Scientist: The starting design is a 67-residue minibinder against large ribosomal subunit protein bL21 from Atopobiaceae.

Target: MYAIVSTGGKQYKVAKGDVIDVEKLDAQPGDQVSLDVLLLADGSTTTSDPEALASEKVVAKVVDQHKAPKVTVFKFHKRKRYQRTRGHRQQLTTLEIVEVPGDVEAPVSASTAE

Starting binder: HNHYRIRRIRQLKEDIRLDKIHIQDLIDKYRREGAGMSERNRMILIRLIRTLQQILREDIAELRALQ

Predicted complex (target, then binder):
Amino acid sequence: MYAIVSTGGKQYKVAKGDVIDVEKLDAQPGDQVSLDVLLLADGSTTTSDPEALASEKVVAKVVDQHKAPKVTVFKFHKRKRYQRTRGHRQQLTTLEIVEVPGDVEAPVSASTAE
Amino acid sequence: HNHYRIRRIRQLKEDIRLDKIHIQDLIDKYRREGAGMSERNRMILIRLIRTLQQILREDIAELRALQ
């Protein structure tokens, strides 16, 4: 079970327990946020109709707010896709996905994949 | 120990199979219904197709890295 959510003009694949970075959201660490759903996938079945998804939300918890500060001009090997030119720090919100619509509430506290 | 790697490989193969099904379903929806959609809903569907295609590429790349 996964969803495609939209926030900040970008789309993200999410499943319960995922931790992702998204474009900055106006929220504080510890807050819960609801994300609009563009697609729900359960096995081979998908739901993508906007009317069917209008009331569906992915619930996420804000883990952190951070700016990706540019390293100074002395950065040695820090090449990132997002910042080849100076001028902007990419502002990111780290989210933990708490609930995906149609998913059975799993009592598992955390993923154990390592 | 390779148990997690073997499970991940199996999961990725299933994910790739499903990615392809989901992409084709959305393409078929676009072809069948796209002319009747609002411009906004059409663009949303196109973005979904593109997002799933990127997910498929990432899944394939991860599978290759594990084999």
């Amino acid at each position: 079970m996964y969803a495609i959510v939209s926030t900040g003009g970008k789309q993200y694949k999410v499943a319960k327990g995922d931790v992702i970075d998204v474009e900055k959201l106006d929220a504080q660490p510890g807050d819960q946020v609801s994300l609009d759903v563009l697609l729900l996938a359960d096995g081979s079945t998908t739901t993508s109709d906007p009317e069917a998804l209008a009331s569906e939300k992915v619930v996420a918890k804000v883990v952190d707010q951070h700016k990706a500060p540019k390293v100074t001009v002395f950065k040695f090997h820090k090449r990132k896709r997002y910042q080849r030119t100076r001028g902007h720090r990419q502002q990111l919100t780290t989210l933990e996905i708490v609930e995906v619509p149609g998913d059975v509430e799993a009592p598992v506290s955390a993923s154990t994949a390592e | 120990h390779n148990h997690y790697r073997i499970r991940r490989i199996r999961q990725l193969k299933e994910d790739i199979r499903l990615d392809k099904i989901h992409i084709q379903d959305l393409i078929d929806k676009y072809r069948r219904e796209g002319a009747g959609m609002s411009e906004r809903n059409r663009m949303i569907l196109i973005r979904l197709i593109r997002t799933l295609q990127q997910i498929l590429r990432e899944d394939i790349a991860e599978l290759r890295a594990l084999q």

How does it sit?

Colleague: Two helices meet the target. On the first, Leu18, His22 and Leu26 cover a patch including target Tyr2, Leu39 and Ser44, while binder Lys29 pairs with target Asp49. On the second, Asn41, Leu48, Thr51 and Ile55 run from target Pro50 past Ile4 to Lys13. Every structure and outcome here is computed, with nothing measured. Each round modifies the best design so far, the template.

Scientist: Binder Leu18 rests against target loop residues Gly43 and Ser44. Is binding worse after L18K?

Colleague: Yes, it is predicted to be far worse. No reliable bound arrangement emerges, so I can only suggest that this spot suits leucine better than a charged side chain.

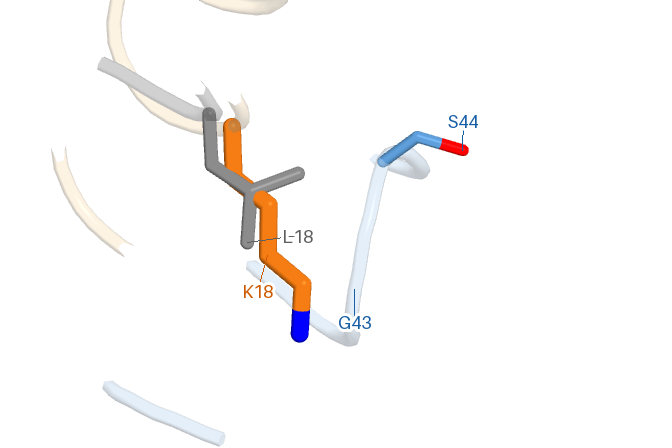
L18K overlaid on the template's pose, with the old side chain gray, the new one orange, and target Gly43 and Ser44 blue. Each close-up shows one of several predicted models, with close polar atoms joined by dashes; the description keeps to bonds found in a majority of the models.

Scientist: Binder Asp19, on the first helix, has no consistent target contact. Weaker or stronger with D19L?

Colleague: Stronger, by prediction, so this becomes the template. Leu19 grazes target Tyr2, binder Leu52 gains contact with target Leu39, and binder Thr51 leaves target Ile4. Removing a charge beside the interface may make that surface easier to bury.

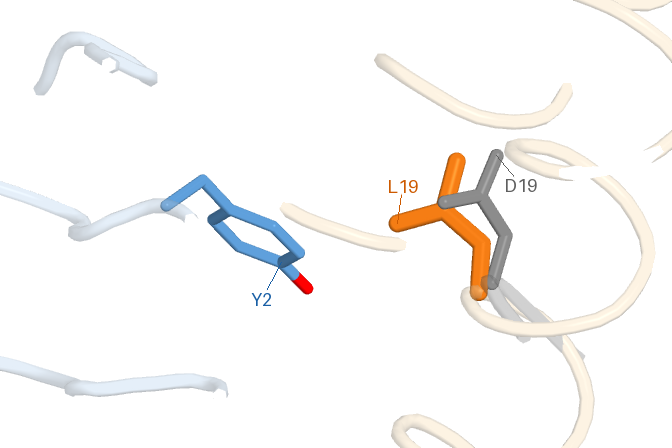
D19L beside target Tyr2.

Scientist: His1, at the binder's tip, also lacks a steady partner. Is H1S worth pursuing?

Colleague: Yes, modelled binding improves, and the replacement is kept. Binder Thr51 gains a hydrogen bond to target Gln11, but Ser1 makes no lasting contact, so the connection is unclear.

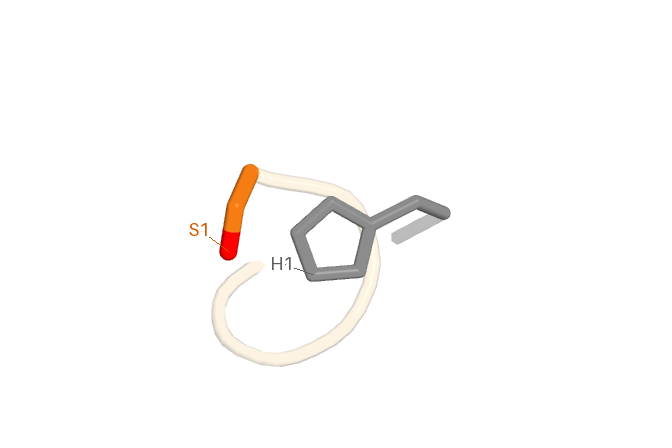
H1S in overlay, with no target residue near enough to draw.

Scientist: Binder Thr51 now both touches and hydrogen-bonds to target Gln11. Does T51Q damage the interface?

Colleague: Yes, predicted binding suffers badly. Gln51 loses the bond and only brushes that target residue. Glutamine may be too long and flexible to stand in for threonine here.

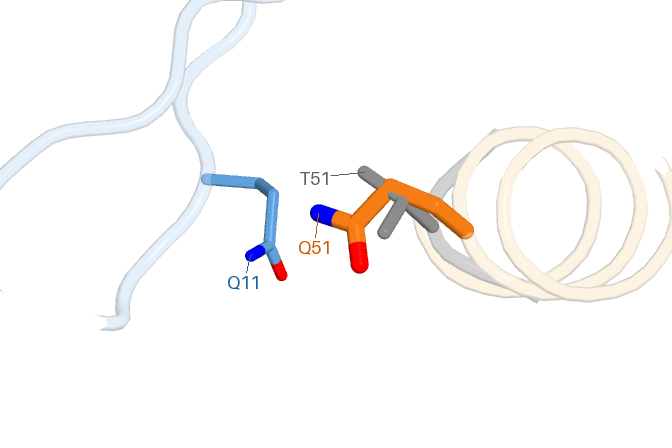
T51Q beside target Gln11.

Scientist: Next door, binder Leu52 lies against target strand residues Ile4 and Leu39. Is the binder worse after L52Y?

Colleague: Yes, much worse in the prediction, and it cannot be placed with confidence. A bulky ring with a polar hydroxyl probably fits this hydrophobic patch poorly.

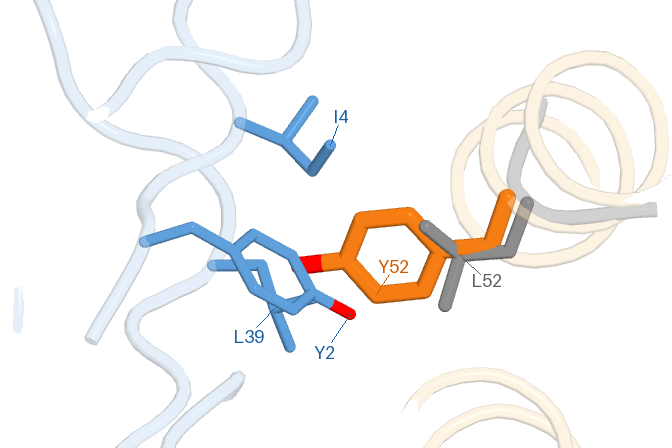
L52Y overlaid on the template's pose near target Tyr2, Ile4 and Leu39.

Scientist: Binder Leu26 meets target Leu39 from the first helix. Weaker or stronger with L26T?

Colleague: Weaker, as modelled. Thr26 keeps no regular contact, although binder Ile44 picks up target Pro50. The shorter, more polar threonine likely covers less of the hydrophobic surface.

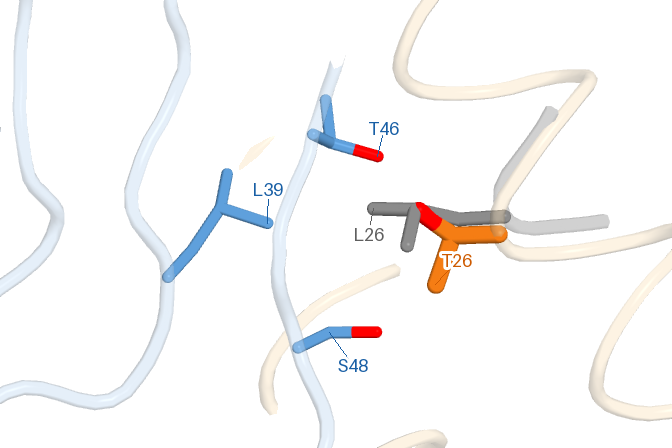
L26T with target Leu39, Thr46 and Ser48.

Scientist: In this template, binder Leu18 only skims target Gly43 and Ser44. Is L18S worth pursuing?

Colleague: No, it is expected to bind worse. Ser18 loses those contacts, and binder Thr51 loses its bond to target Gln11, though binder His22 gains target Ala41. Leucine may supply some nonpolar cover or support the helix.

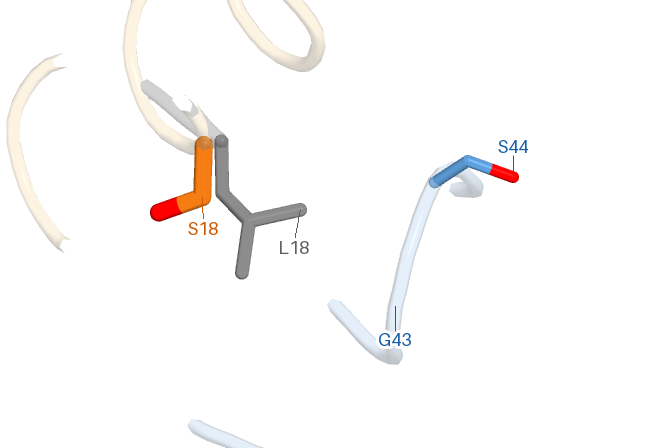
L18S with target Gly43 and Ser44.

Scientist: Binder Leu19 lightly touches target Tyr2. Can you tell me whether L19R harms the interface?

Colleague: It does, severely, according to the prediction. There is no trustworthy pose to inspect, but both charged residues seen here trail leucine, suggesting a nonpolar preference.

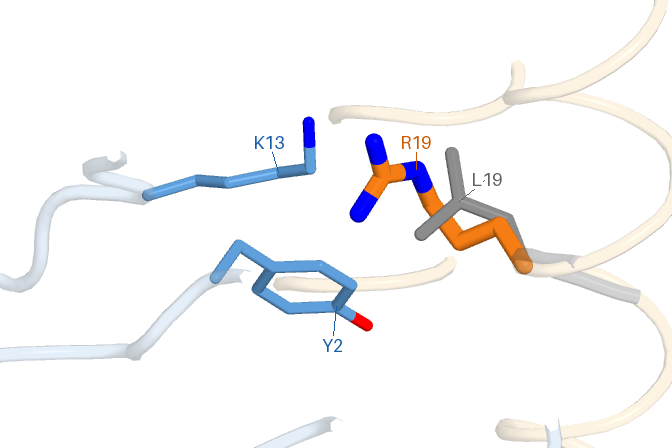
L19R overlaid on the template's pose near target Tyr2 and Lys13.

Scientist: Binder Leu18 skims target Gly43 and Ser44, and binder Leu52 covers target Ile4 and Leu39. Is L18Y/L52E worse than the template?

Colleague: Yes, computed binding is far worse, with no dependable placement. Burying glutamate against hydrophobic residues could be costly, but either replacement might be responsible.

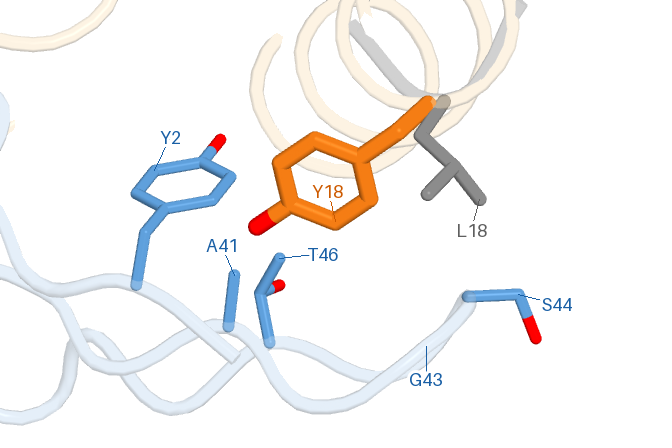
L18Y from L18Y/L52E, overlaid near target Tyr2, Ala41, Gly43, Ser44 and Thr46.

Scientist: Asn41, on the binder's second helix, leans on target Pro50. Weaker or stronger with N41L?

Colleague: The prediction is weaker. Leu41 still meets the proline, but the bond between binder Thr51 and target Gln11 disappears. The local contacts don't explain the decline.

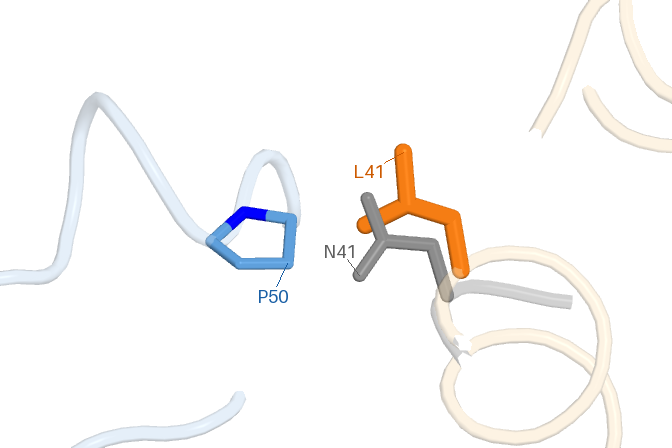
N41L beside target Pro50.

Scientist: Is N41S, a smaller replacement at that same proline contact, worth pursuing?

Colleague: No, modelled binding drops. Ser41 loses touch with target Pro50, perhaps through shorter reach. Since leucine reaches it and still trails, asparagine's shape or polarity may also matter.

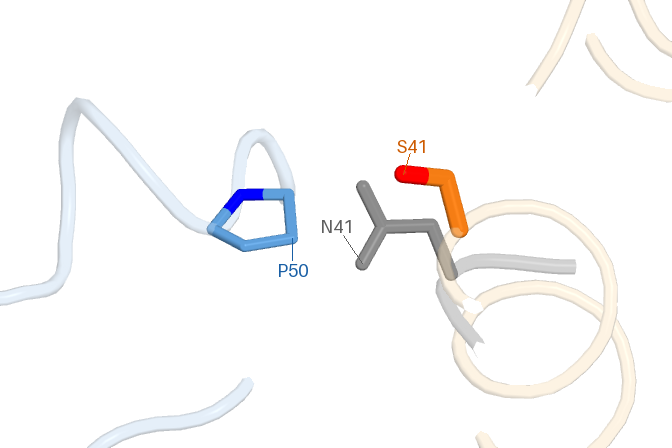
N41S with target Pro50.

Scientist: Binder Asp25 just reaches target Ser44, while binder Ile44 has no stable partner. Does D25N/I44R damage the interface?

Colleague: No, it is predicted to benefit binding, and both enter the template. Binder Asn25 hydrogen-bonds to the backbone of target Ser44. Binder Arg44 bonds to the backbones of target Leu38 and Ser48 and lies against Leu38 and Pro50. Both new side chains can donate hydrogen bonds to carbonyls, which plausibly helps, though neither earns the credit alone.

Elsewhere, binder Asp15 gains a salt bridge to target Lys13, and binder His22 meets target Ala41. Binder Asn41 gives up its proline contact, and binder Thr51 its hydrogen bond.

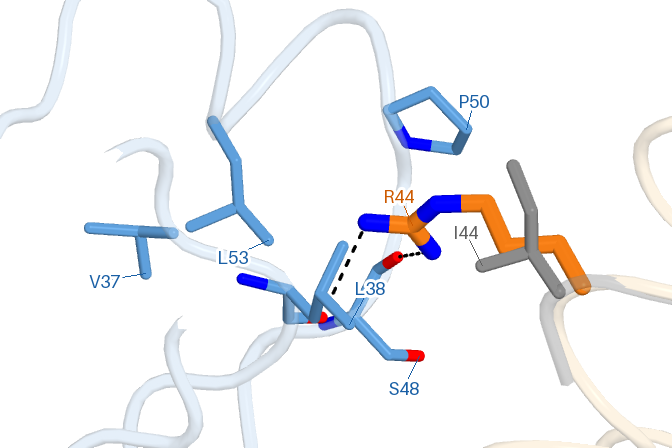
I44R among target Val37, Leu38, Ser48, Pro50 and Leu53.

Scientist: Binder Leu48 nestles against target Ile4 and Leu38. Is binding worse after L48F?

Colleague: Yes, far worse as computed, and the pose becomes uncertain. Phenylalanine is also hydrophobic, so its larger, rigid shape is the likely problem.

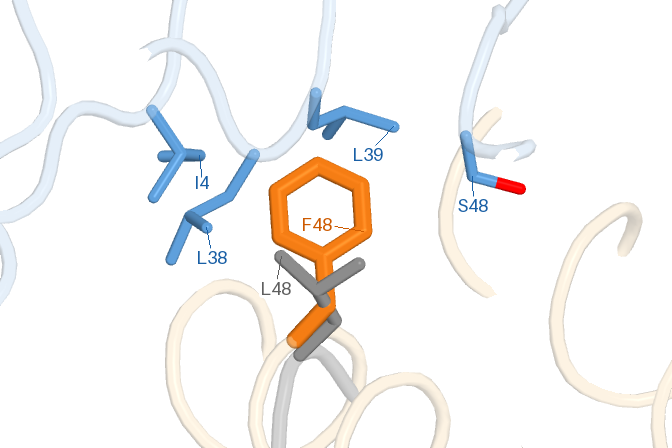
L48F overlaid on the template's pose near target Ile4, Leu38, Leu39 and Ser48.

Scientist: Binder Leu18 now grazes only target Gly43. Weaker or stronger with L18G?

Colleague: Much weaker, the prediction says. Gly18 holds no contact, and packing is lost between binder Arg44 and target Leu38, and between binder Leu48 and target Ile4. Glycine may loosen the helix, disturbing the wider interface.

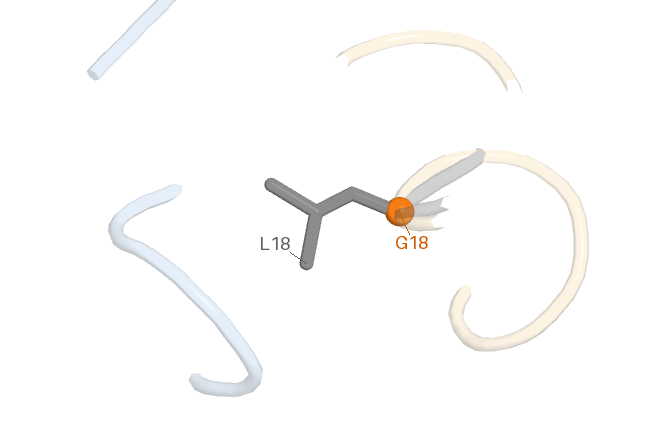
L18G in overlay, with no target residue near enough to draw.

Scientist: Binder Lys29 forms a salt bridge with Asp49 in a target loop. Is K29Y worth pursuing?

Colleague: No, expected binding falls sharply. Tyr29 finds no steady partner. Binder Glu33 no longer sits near the like-charged target Asp49, but losing the salt bridge apparently outweighs that relief.

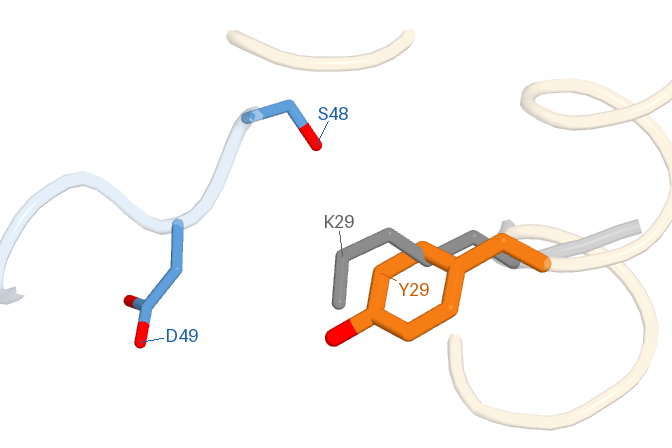
K29Y with target Ser48 and Asp49.

Scientist: Binder Leu18 brushes target Gly43, and binder Leu26 now lightly meets target Leu39, Thr46 and Ser48. Would L18Y/L26K damage the interface?

Colleague: Yes, predicted binding suffers greatly, leaving no credible pose. Other replacements at each position also hurt, so either could contribute.

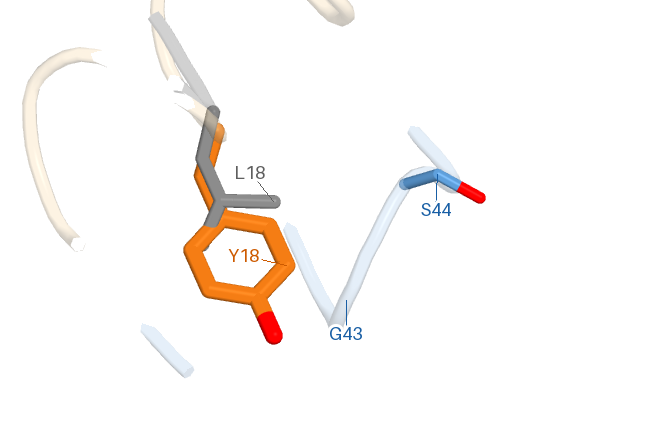
L18Y from L18Y/L26K, overlaid near target Gly43 and Ser44.

Scientist: Binder His22 hydrogen-bonds to target Tyr2 and the Gly43 backbone, and contacts target Tyr2, Ala41, Ser44 and Thr46. Binder Asn25 bonds to the target's Ser44 backbone. Is H22Q/N25Q a worse binder?

Colleague: Yes, it is modelled as worse. The glutamines preserve those hydrogen bonds, but contact with target Ala41 goes. Histidine's ring may fit better, or flexible side chains may cost more to order; the two effects aren't separated.

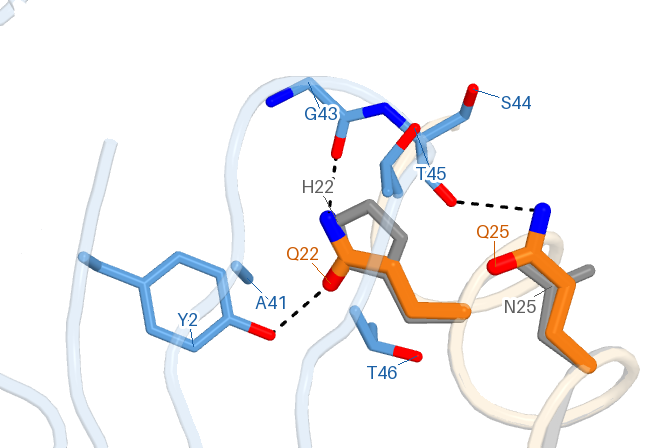
H22Q/N25Q in overlay with target Tyr2, Ala41, Gly43, Ser44, Thr45 and Thr46.

Scientist: Binder Leu19 still skims target Tyr2. Weaker or stronger with L19I?

Colleague: Neither: predicted binding is about the same, and the template keeps leucine. Ile19 makes the same faint contact, consistent with either aliphatic side chain sufficing.

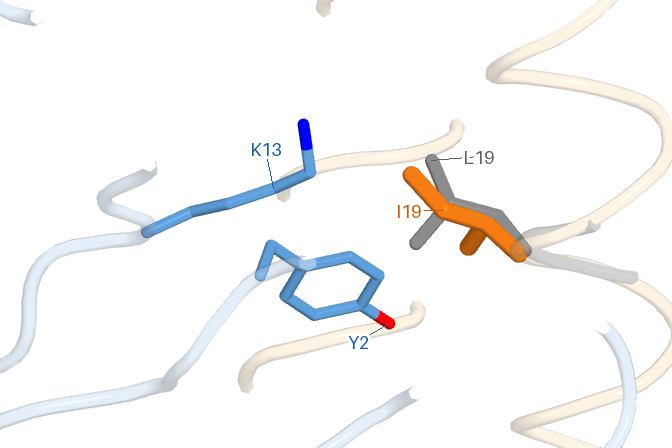
L19I with target Tyr2 and Lys13.

Scientist: Which design is best overall?

Colleague: The one carrying H1S/D19L/D25N/I44R. It is predicted to bind far better than the start, with a confidently modelled interface.

Its sequence: SNHYRIRRIRQLKEDIRLLKIHIQNLIDKYRREGAGMSERNRMRLIRLIRTLQQILREDIAELRALQ

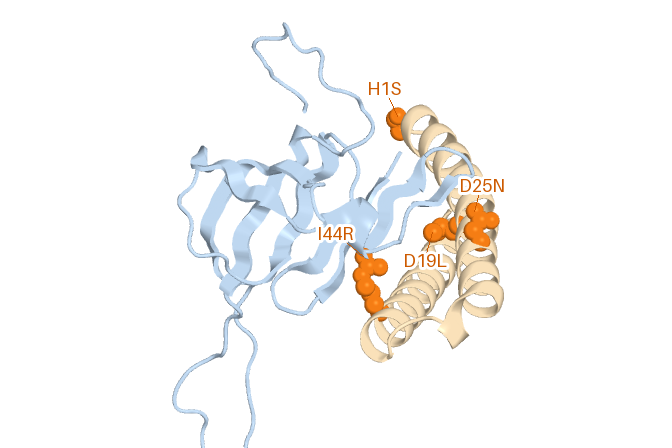
The final complex, with the target pale blue, the binder pale orange, and the H1S/D19L/D25N/I44R side chains as orange spheres.

Scientist: What does this target want from a binder?

Colleague: The predictions favor a closely fitted hydrophobic center with polar contacts around it. Leucines at binder positions 48 and 52 cover target Ile4, Leu38 and Leu39. Binder His22 engages target Tyr2 and the Gly43 loop, while binder Asn25 and Arg44, assessed as a pair, offer hydrogen bonds to the target's backbone. Binder Asp15 and Lys29 complement the charges of target Lys13 and Asp49, and binder Ile21 and Ile55 add packing against target Ser44 and Lys13, respectively.

Binder positions with little contact matter too. The predictions favor leucine at 18 and 26, leucine or isoleucine at 19, and, for unclear reasons, serine at 1. They also favor keeping Asn41 and Thr51, although those comparisons come from an earlier template. They argue against aromatic rings at 48 or 52, charge at 18 or 19, small residues at 18, and giving up the salt bridge at 29.